# Substitutions in a minibinder against a thioredoxin-like [2Fe-2S] ferredoxin

The surface covered by the binder consisted of a largely hydrophobic strand face, the polar loops bordering it and a stretch near the target's N-terminus. The target was a thioredoxin-like [2Fe-2S] ferredoxin from the Bacteroidota/Chlorobiota group, and the binder was a helical protein of 71 residues. Binding was never measured; all structures and outcomes described here were computed.

Target sequence: MSKKYELPSQVVCMCMGSKCRKYNKDYYKDLKDALKKSHLHHQVEILKTDCTGRCKFAPVVCFQPQNRWLIDFSEKEWQKNIQDLFEIKL

Starting binder sequence: SNFFEYDENFLEMLKFMLKRTEDEELKKKLREMIELVEQGKYEEADKVAYEMAVNPHLFPMFLMMQKYYRQ

Predicted complex (target, then binder):
């Protein structure tokens, strides 16, 4: 019973706590749609998380397996990071 | 029982993540877990996993491991 070794190559952990969700609900939708259009949605997964204790820095996302954190970021910073990591446009 | 089934597939997952992470604190925890699992010290490996679970900086990696491996 060991199927979980088939990890996605990338996971985007998106905080959906009340402060983060104000921003991340739209960012999630945009990323999900862009990944699908680019045929990356099987290689890159989005993991929605509860509050991580960092919501005072909202919005918060984390890229794995790098463990690269993006906090208190603008839409422009969000788009730049996604372009840099996945070579897609939001 | 343990947080994970510490088998060969789990060990391969740890080594894969160690090779790809850019975070030195996470590298340290992954190396510790790999060494303990290789020695069959599963209770001690659980302790390292718990330390990741309670550390906000490392928690997303623990959550990913839980979701994609042990569930």
């Amino acid at each position: 019973m060991s199927k979980k070794y088939e990890l996605p190559s990338q996971v985007v952990c998106m905080c959906m706590g009340s402060k983060c969700r104000k921003y991340n609900k739209d960012y999630y939708k945009d990323l999900k749609d862009a990944l699908k259009k680019s045929h990356l949605h099987h290689q890159v997964e989005i993991l929605k998380t509860d509050c991580t204790g960092r919501c005072k820095f909202a919005p918060v996302v984390c890229f794995q397996p790098q463990n690269r954190w993006l906090i208190d970021f603008s839409e422009k910073e969000w788009q730049k990071n996604i372009q840099d990591l996945f070579e897609i446009k939001l | 029982s343990n947080f994970f089934e510490y088998d060969e597939n789990f060990l391969e997952m740890l080594k894969f993540m160690l090779k790809r992470t850019e975070d030195e604190e996470l590298k340290k925890k992954l190396r510790e877990m790999i060494e303990l699992v290789e020695q069959g010290k599963y209770e001690e490996a659980d302790k390292v996993a718990y330390e990741m679970a309670v550390n906000p900086h490392l928690f997303p990696m623990f959550l990913m491991m839980q979701k994609y491996y042990r569930q």

In the starting model, binder helix 4 lay across the strand face, with Pro60, Met64 and Tyr68 against target residues including Val11, Cys13, Cys62 and Trp69. The binder loop containing Thr21 to Asp23 met target Pro65 to Arg68, and helix 1 ran past target Tyr5 and Leu7. All substitutions were in the binder. Each mutant was built from the current lead, the best design up to that point, and compared with it.

## The target's N-terminal stretch and strand face

The double mutant N2Y/F16Y was predicted to enhance binding. Binder position 2, in a loop, had no persistent target contact as either asparagine or tyrosine. In helix 1, Phe16 had also lacked one, whereas Tyr16 rested against target Leu7, and binder Arg20 gained a hydrogen bond to the backbone of target Ser9. An aromatic ring suits an exposed leucine, but neither substitution was tested alone, so the gain could not be assigned. Both were carried forward in the new lead.

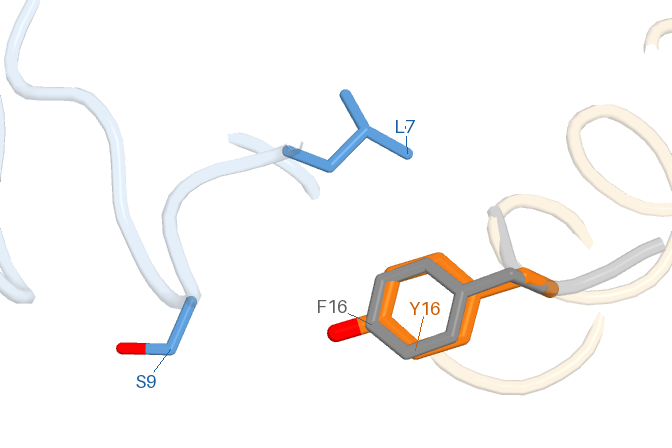
F16Y near target Leu7 and Ser9, with the old side chain in gray, the new one in orange and target residues in blue. The close-ups each come from a single predicted structure, whose polar contacts are dashed; a bond that most other predictions lack is treated as absent in the text.

Y68D was a probable severe impairment. Binder Tyr68, in helix 4, had lain against target Leu7, Pro8, Val11 and Glu45, and with aspartate the binder could not be placed reliably. The substitution presumably removed cover from a nonpolar patch while bringing a negative charge close to target Glu45.

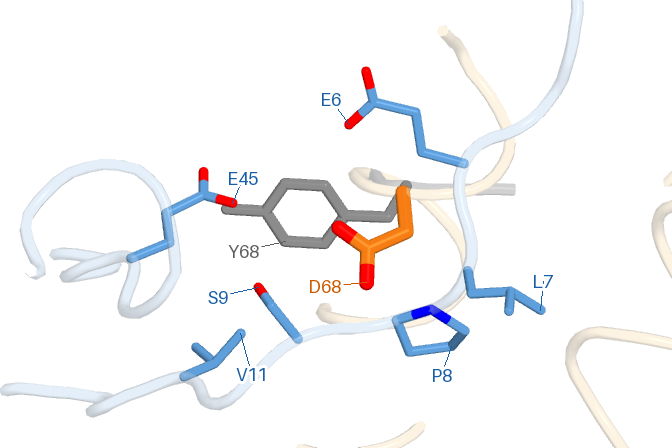
Y68D with target Leu7, Pro8, Val11 and Glu45.

Computationally, the binder carrying N9K bound far less favorably than the current lead. Binder Asn9, in helix 1, had only grazed target Lys4 and Tyr5, and lysine made no lasting contact. Repulsion from the lysine-rich target N-terminus may have contributed, although such marginal contacts did not account for the size of the loss.

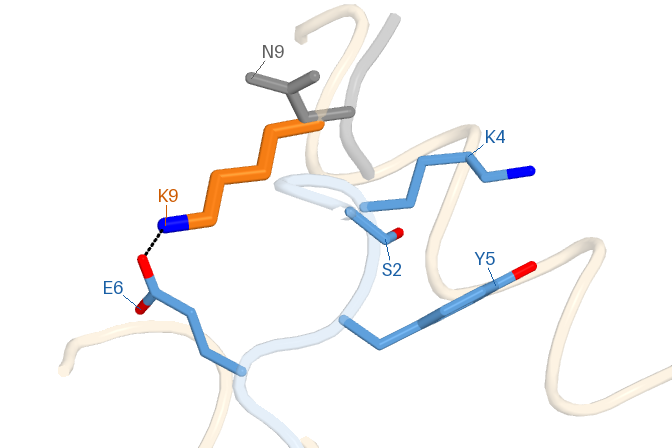
N9K beside target Ser2, Lys4, Tyr5 and Glu6.

For D23E/Y69V, the predicted consequence for complex formation was a large loss. The binder loop residues Asp23 and Tyr69 had rested against target Asn67 and Tyr5, respectively, and the mutant gave no dependable model of the complex. Lengthening the acid or replacing the ring with a small branched side chain could each have disturbed the fit, and this mutant did not separate the two effects.

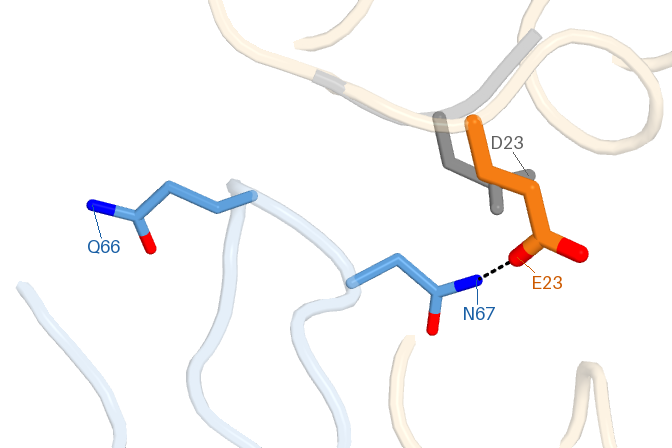
D23E beside target Gln66 and Asn67.

In the model, M64F seemed to hurt considerably. Binder Met64, in helix 4, had fitted against target Val11 and Gln64, but with phenylalanine the binder's position became uncertain. Both side chains are hydrophobic, so shape was the likelier cause: methionine can bend into a space that may not admit a rigid ring. The lead remained N2Y/F16Y.

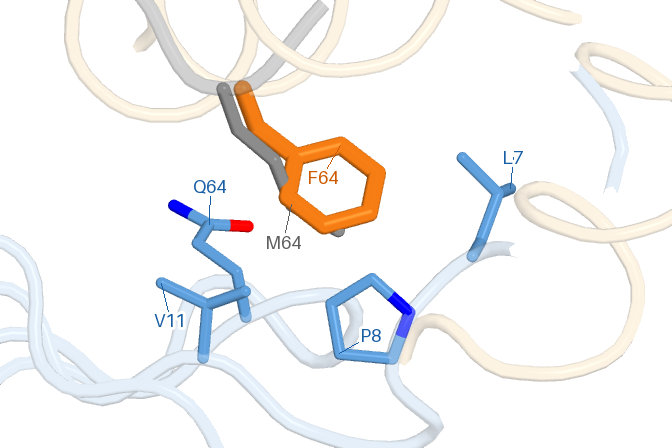
M64F with target Leu7, Pro8, Val11 and Gln64.

## The loops at target Cys51 and Asn67

F59K was predicted to strengthen binding. Binder Phe59, in helix 4, had made no persistent contact with the target, and lysine only brushed target Cys51. The neighboring binder Pro60 regained a contact with target Cys13 that had been present in the starting design. Replacing an unengaged ring with a flexible, polar side chain may have let the helix settle better, since the lysine itself added little contact. F59K was incorporated into the lead.

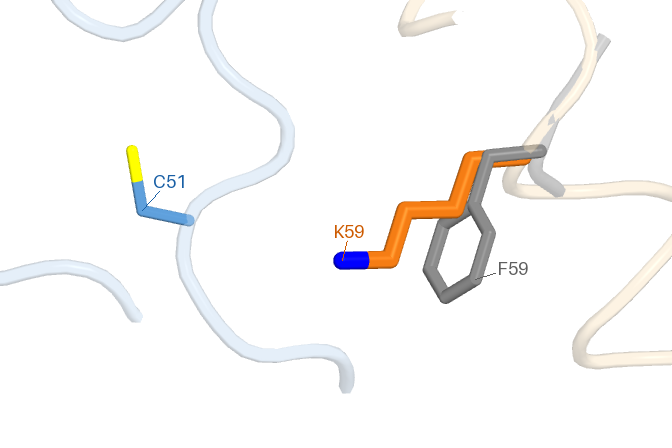
F59K near target Cys51.

D23N was a probable major impairment. Asparagine lay against target Asn67 as aspartate had, but binder His57 lost a hydrogen bond to that same residue, while binder Asn9 gained contact with target Tyr5. Because the two side chains are nearly the same size, the result suggested that the carboxylate helped organize the polar network around target Asn67.

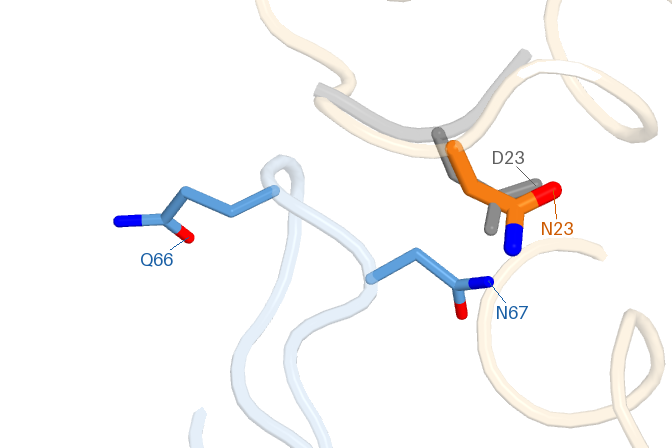
D23N beside target Gln66 and Asn67.

In the computed complex, the binder carrying D23E alone bound less favorably than the current lead. Glutamate kept the contact with target Asn67 and even added a hydrogen bond to it, so the contacts did not explain the loss. Together with D23N, the result implied that this loop position preferred both the charge and the short reach of aspartate.

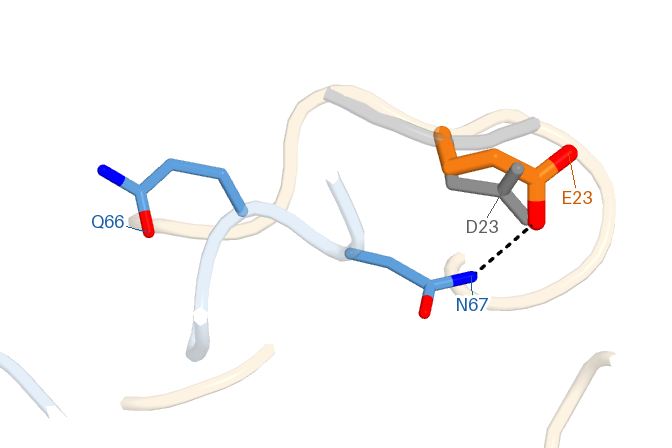
D23E with target Gln66 and Asn67.

The modelled effect of L26E on complex formation was a large loss. Binder Leu26, in helix 2, had rested against target Asn67, and no reliable binding arrangement emerged for the mutant. Leucine probably shielded the polar contacts there, whereas glutamate would have put a charge in a partly enclosed site close to binder Asp23. None of these three mutants replaced the lead.

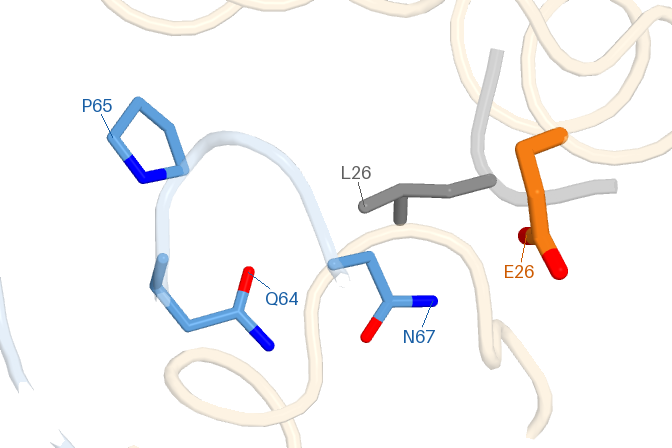
L26E laid onto the earlier design's pose, with target Gln64, Pro65 and Asn67.

## Binder helix 1 and the edges of the interface

N9E seemed to do nothing appreciable to predicted binding. Binder Asn9 had made glancing contact with target Ser2, Lys3 and Tyr5, whereas glutamate lay against target Lys4 and Tyr5 and formed a salt bridge with Lys4. Binder Arg70 also came close to that lysine, and the like charges may have offset the benefit. An acid was thus better tolerated here than lysine had been, but it was not retained.

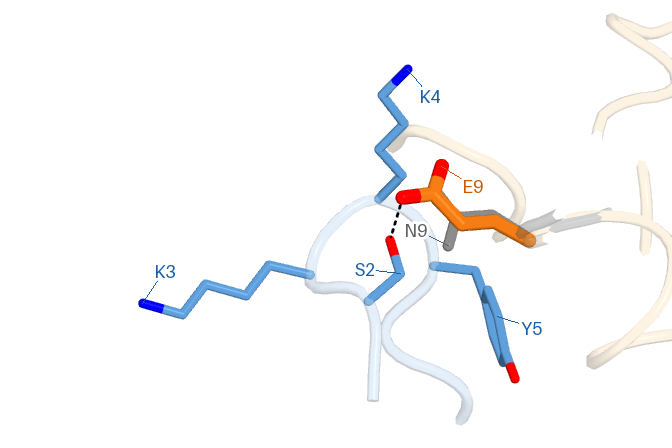
N9E with target Ser2, Lys3, Lys4 and Tyr5.

E12D was predicted to leave binding essentially unchanged. Binder Glu12, in helix 1, had only skimmed target Tyr5, and the shorter aspartate had no consistent contact. This peripheral interaction apparently contributed little, and the lead kept glutamate.

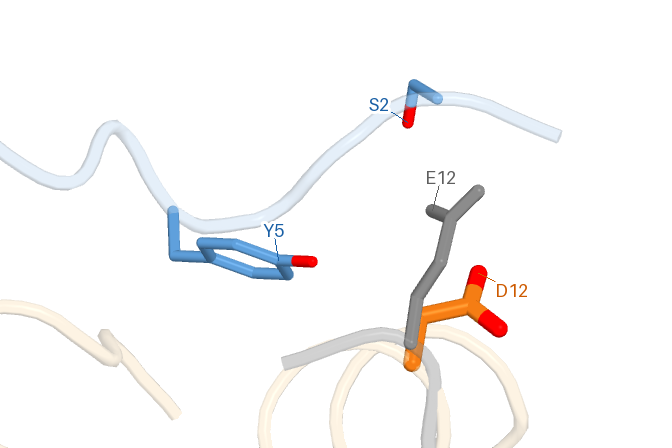
E12D near target Ser2 and Tyr5.

T21L/Y68I was a probable severe impairment. Binder Thr21 had hydrogen-bonded to the backbone of target Pro65 and Gln66, while binder Tyr68 had covered target Leu7, Pro8, Val11 and Glu45 and hydrogen-bonded to the last of these. The mutant could not be positioned with any certainty. Both replacements removed a hydroxyl, and isoleucine also lacked the ring's reach, but their separate costs were unresolved.

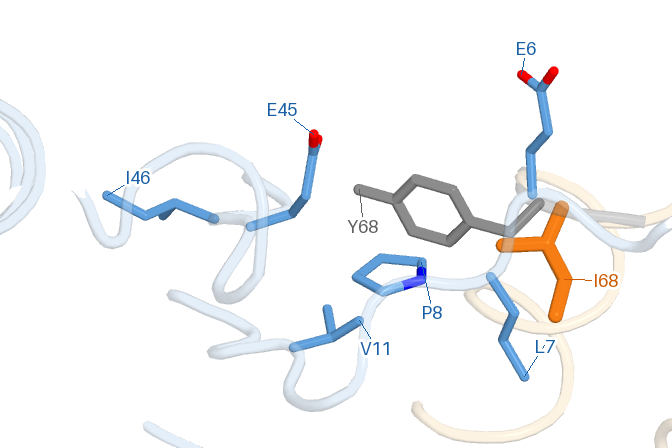
Y68I laid onto the earlier design's pose, with target Leu7, Pro8, Val11 and Glu45.

Computationally, the binder carrying N9S/L14Y bound much less favorably than the current lead. Binder Ser9 rested against target Lys4 in place of asparagine's faint contacts, and position 14, also in helix 1, had no sustained target contact before or after. Elsewhere, binder Met17 gained contact with target Pro65, and binder Asp23 hydrogen-bonded to target Asn67. These changes offered no explanation for the loss, which could not be attributed to either substitution alone.

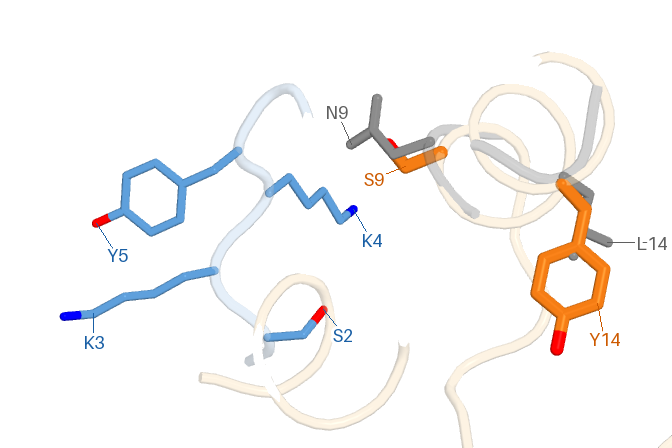
N9S and L14Y, with target Ser2, Lys3, Lys4 and Tyr5.

For L14F, the predicted consequence for complex formation was a loss. Neither side chain engaged the target, yet binder Tyr68 lost contact with target Val11, and binder Tyr69 with target Tyr5. A ring at position 14 may have altered the binder's internal packing and shifted its C-terminal end, which would also fit the preceding mutant. Leu14 was kept.

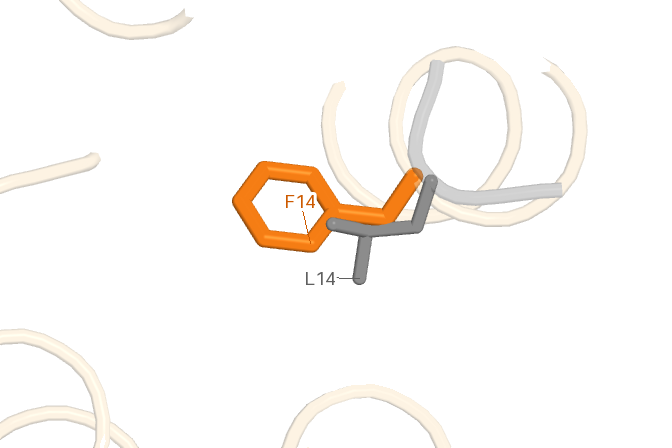
L14F, with no target residue close enough to be drawn.

## Target Pro65 and the central patch

M17Y seemed to help in the model. Binder Met17, in helix 1, had touched target Leu7, whereas tyrosine lay against target Pro65. Binder Met13 and Tyr69 lost their contacts with target Tyr5, and binder Arg20 lost its hydrogen bond to the backbone of target Ser9. Aromatic rings pair well with proline, and this interaction plausibly outweighed the peripheral ones given up. The mutant became the current lead.

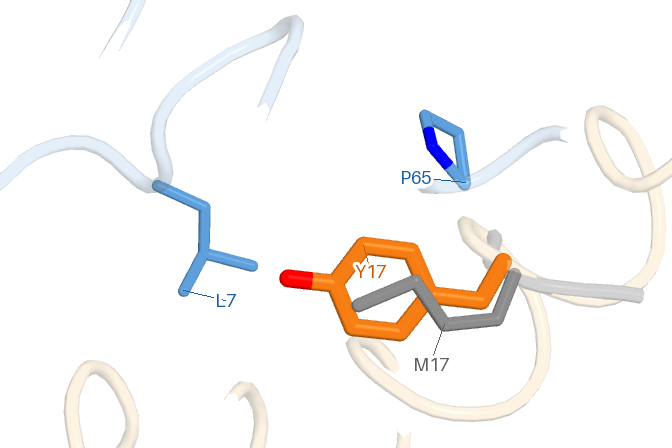
M17Y with target Leu7 and Pro65.

P60E was predicted to reduce binding sharply. Binder Pro60, in helix 4, had nestled against target Cys13, Cys62 and Trp69, and glutamate retained only the tryptophan contact. Binder His57 lost hydrogen bonds to target Arg54 and Asn67, and binder Leu63 left target Thr49. New interactions, including hydrogen bonds from the binder Pro56 backbone to target Arg54 and from binder Tyr68 to target Glu45, did not compensate. The patch appeared to need a compact, nonpolar occupant.

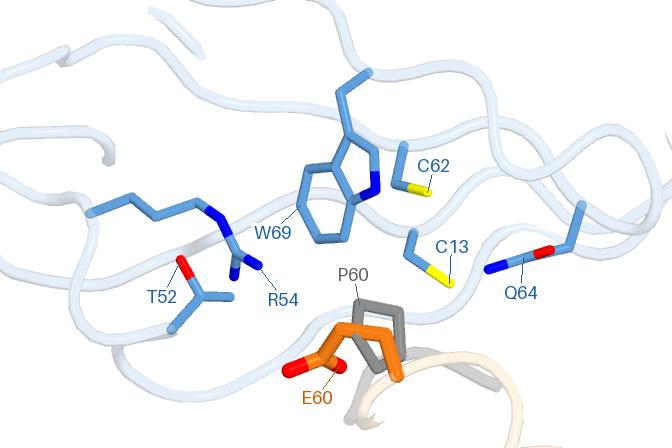
P60E with target Cys13, Arg54, Cys62 and Trp69.

Y17N was a probable impairment. Asparagine scarcely reached target Pro65, against which tyrosine had rested. Binder Met13 recovered its contact with target Tyr5, and binder Arg20 again touched and hydrogen-bonded to target Ser9. As with methionine, these peripheral contacts accompanied weaker predicted binding, supporting the inference that the ring against proline mattered more.

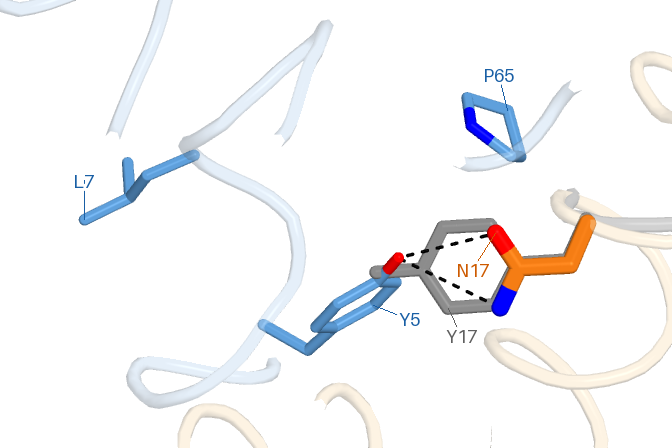
Y17N with target Tyr5, Leu7 and Pro65.

In the computed complex, the binder carrying E22H/L63E bound less favorably than the current lead. Binder Glu22 had lain against target Gln66, formed a backbone-to-backbone hydrogen bond with it and made a salt bridge with target Arg68; histidine kept only a faint contact with Gln66. In helix 4, glutamate still touched target Thr49 as Leu63 had, and binder Asn9 gained contact with target Tyr5. The lost loop interactions and the new charge in helix 4 were both plausible causes, and neither substitution was adopted.

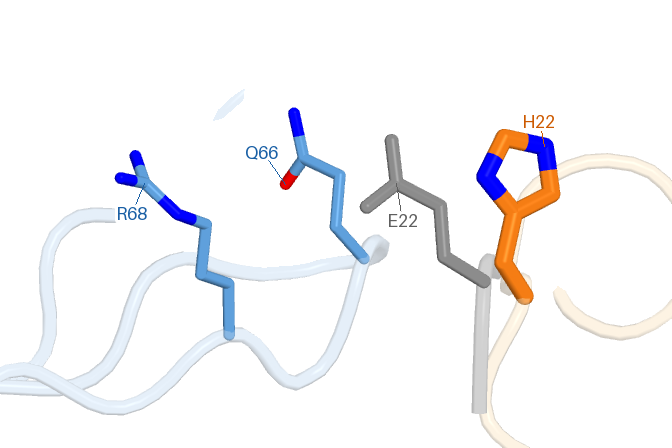
E22H beside target Gln66 and Arg68.

## The final design and the target's preferences

The best design carried N2Y, F16Y, M17Y and F59K. It was predicted to bind far better than the starting design, and its interface was modelled with confidence.

Final binder sequence: SYFFEYDENFLEMLKYYLKRTEDEELKKKLREMIELVEQGKYEEADKVAYEMAVNPHLKPMFLMMQKYYRQ

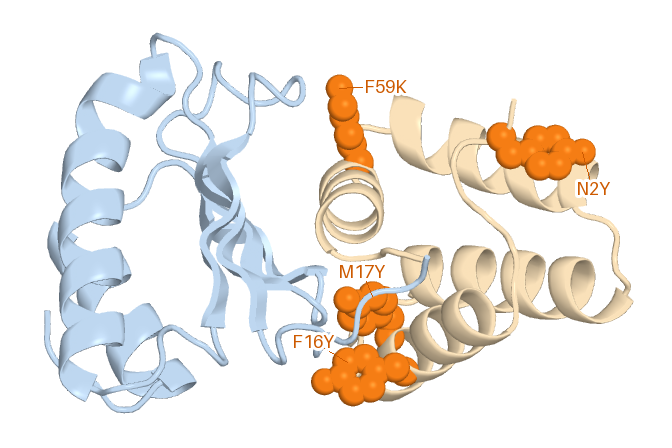
The whole final complex, with the target in pale blue, the binder in pale orange and the side chains that differ from the start as orange spheres.

On the strand face, the predictions favored compact, nonpolar binder Pro60 against target Cys13, Cys62 and Trp69, flexible Met64 against target Val11 and Gln64, and aromatic Tyr68 over target Pro8, Val11 and Glu45. Binder Met61, Leu63 and Lys67 completed this surface, although none was varied alone. Beside it, lysine was preferred to phenylalanine at binder position 59.

At the target loop from Pro65 to Arg68, the predictions favored binder Tyr17 against the proline, with short, acidic Asp23 and hydrophobic Leu26 at target Asn67. The best model also retained hydrogen bonds from binder Thr21 and His57 and the salt bridge from binder Glu22, whose individual contributions were not isolated.

The predictions argued against acids at binder positions 26, 60 and 68, phenylalanine at 64, asparagine or glutamate at 23, asparagine at 17, lysine at 9 and probably any aromatic ring at 14. An added salt bridge at the target's N-terminus brought no predicted benefit, and close complementarity to the strand face and the Pro65 loop appeared to matter most.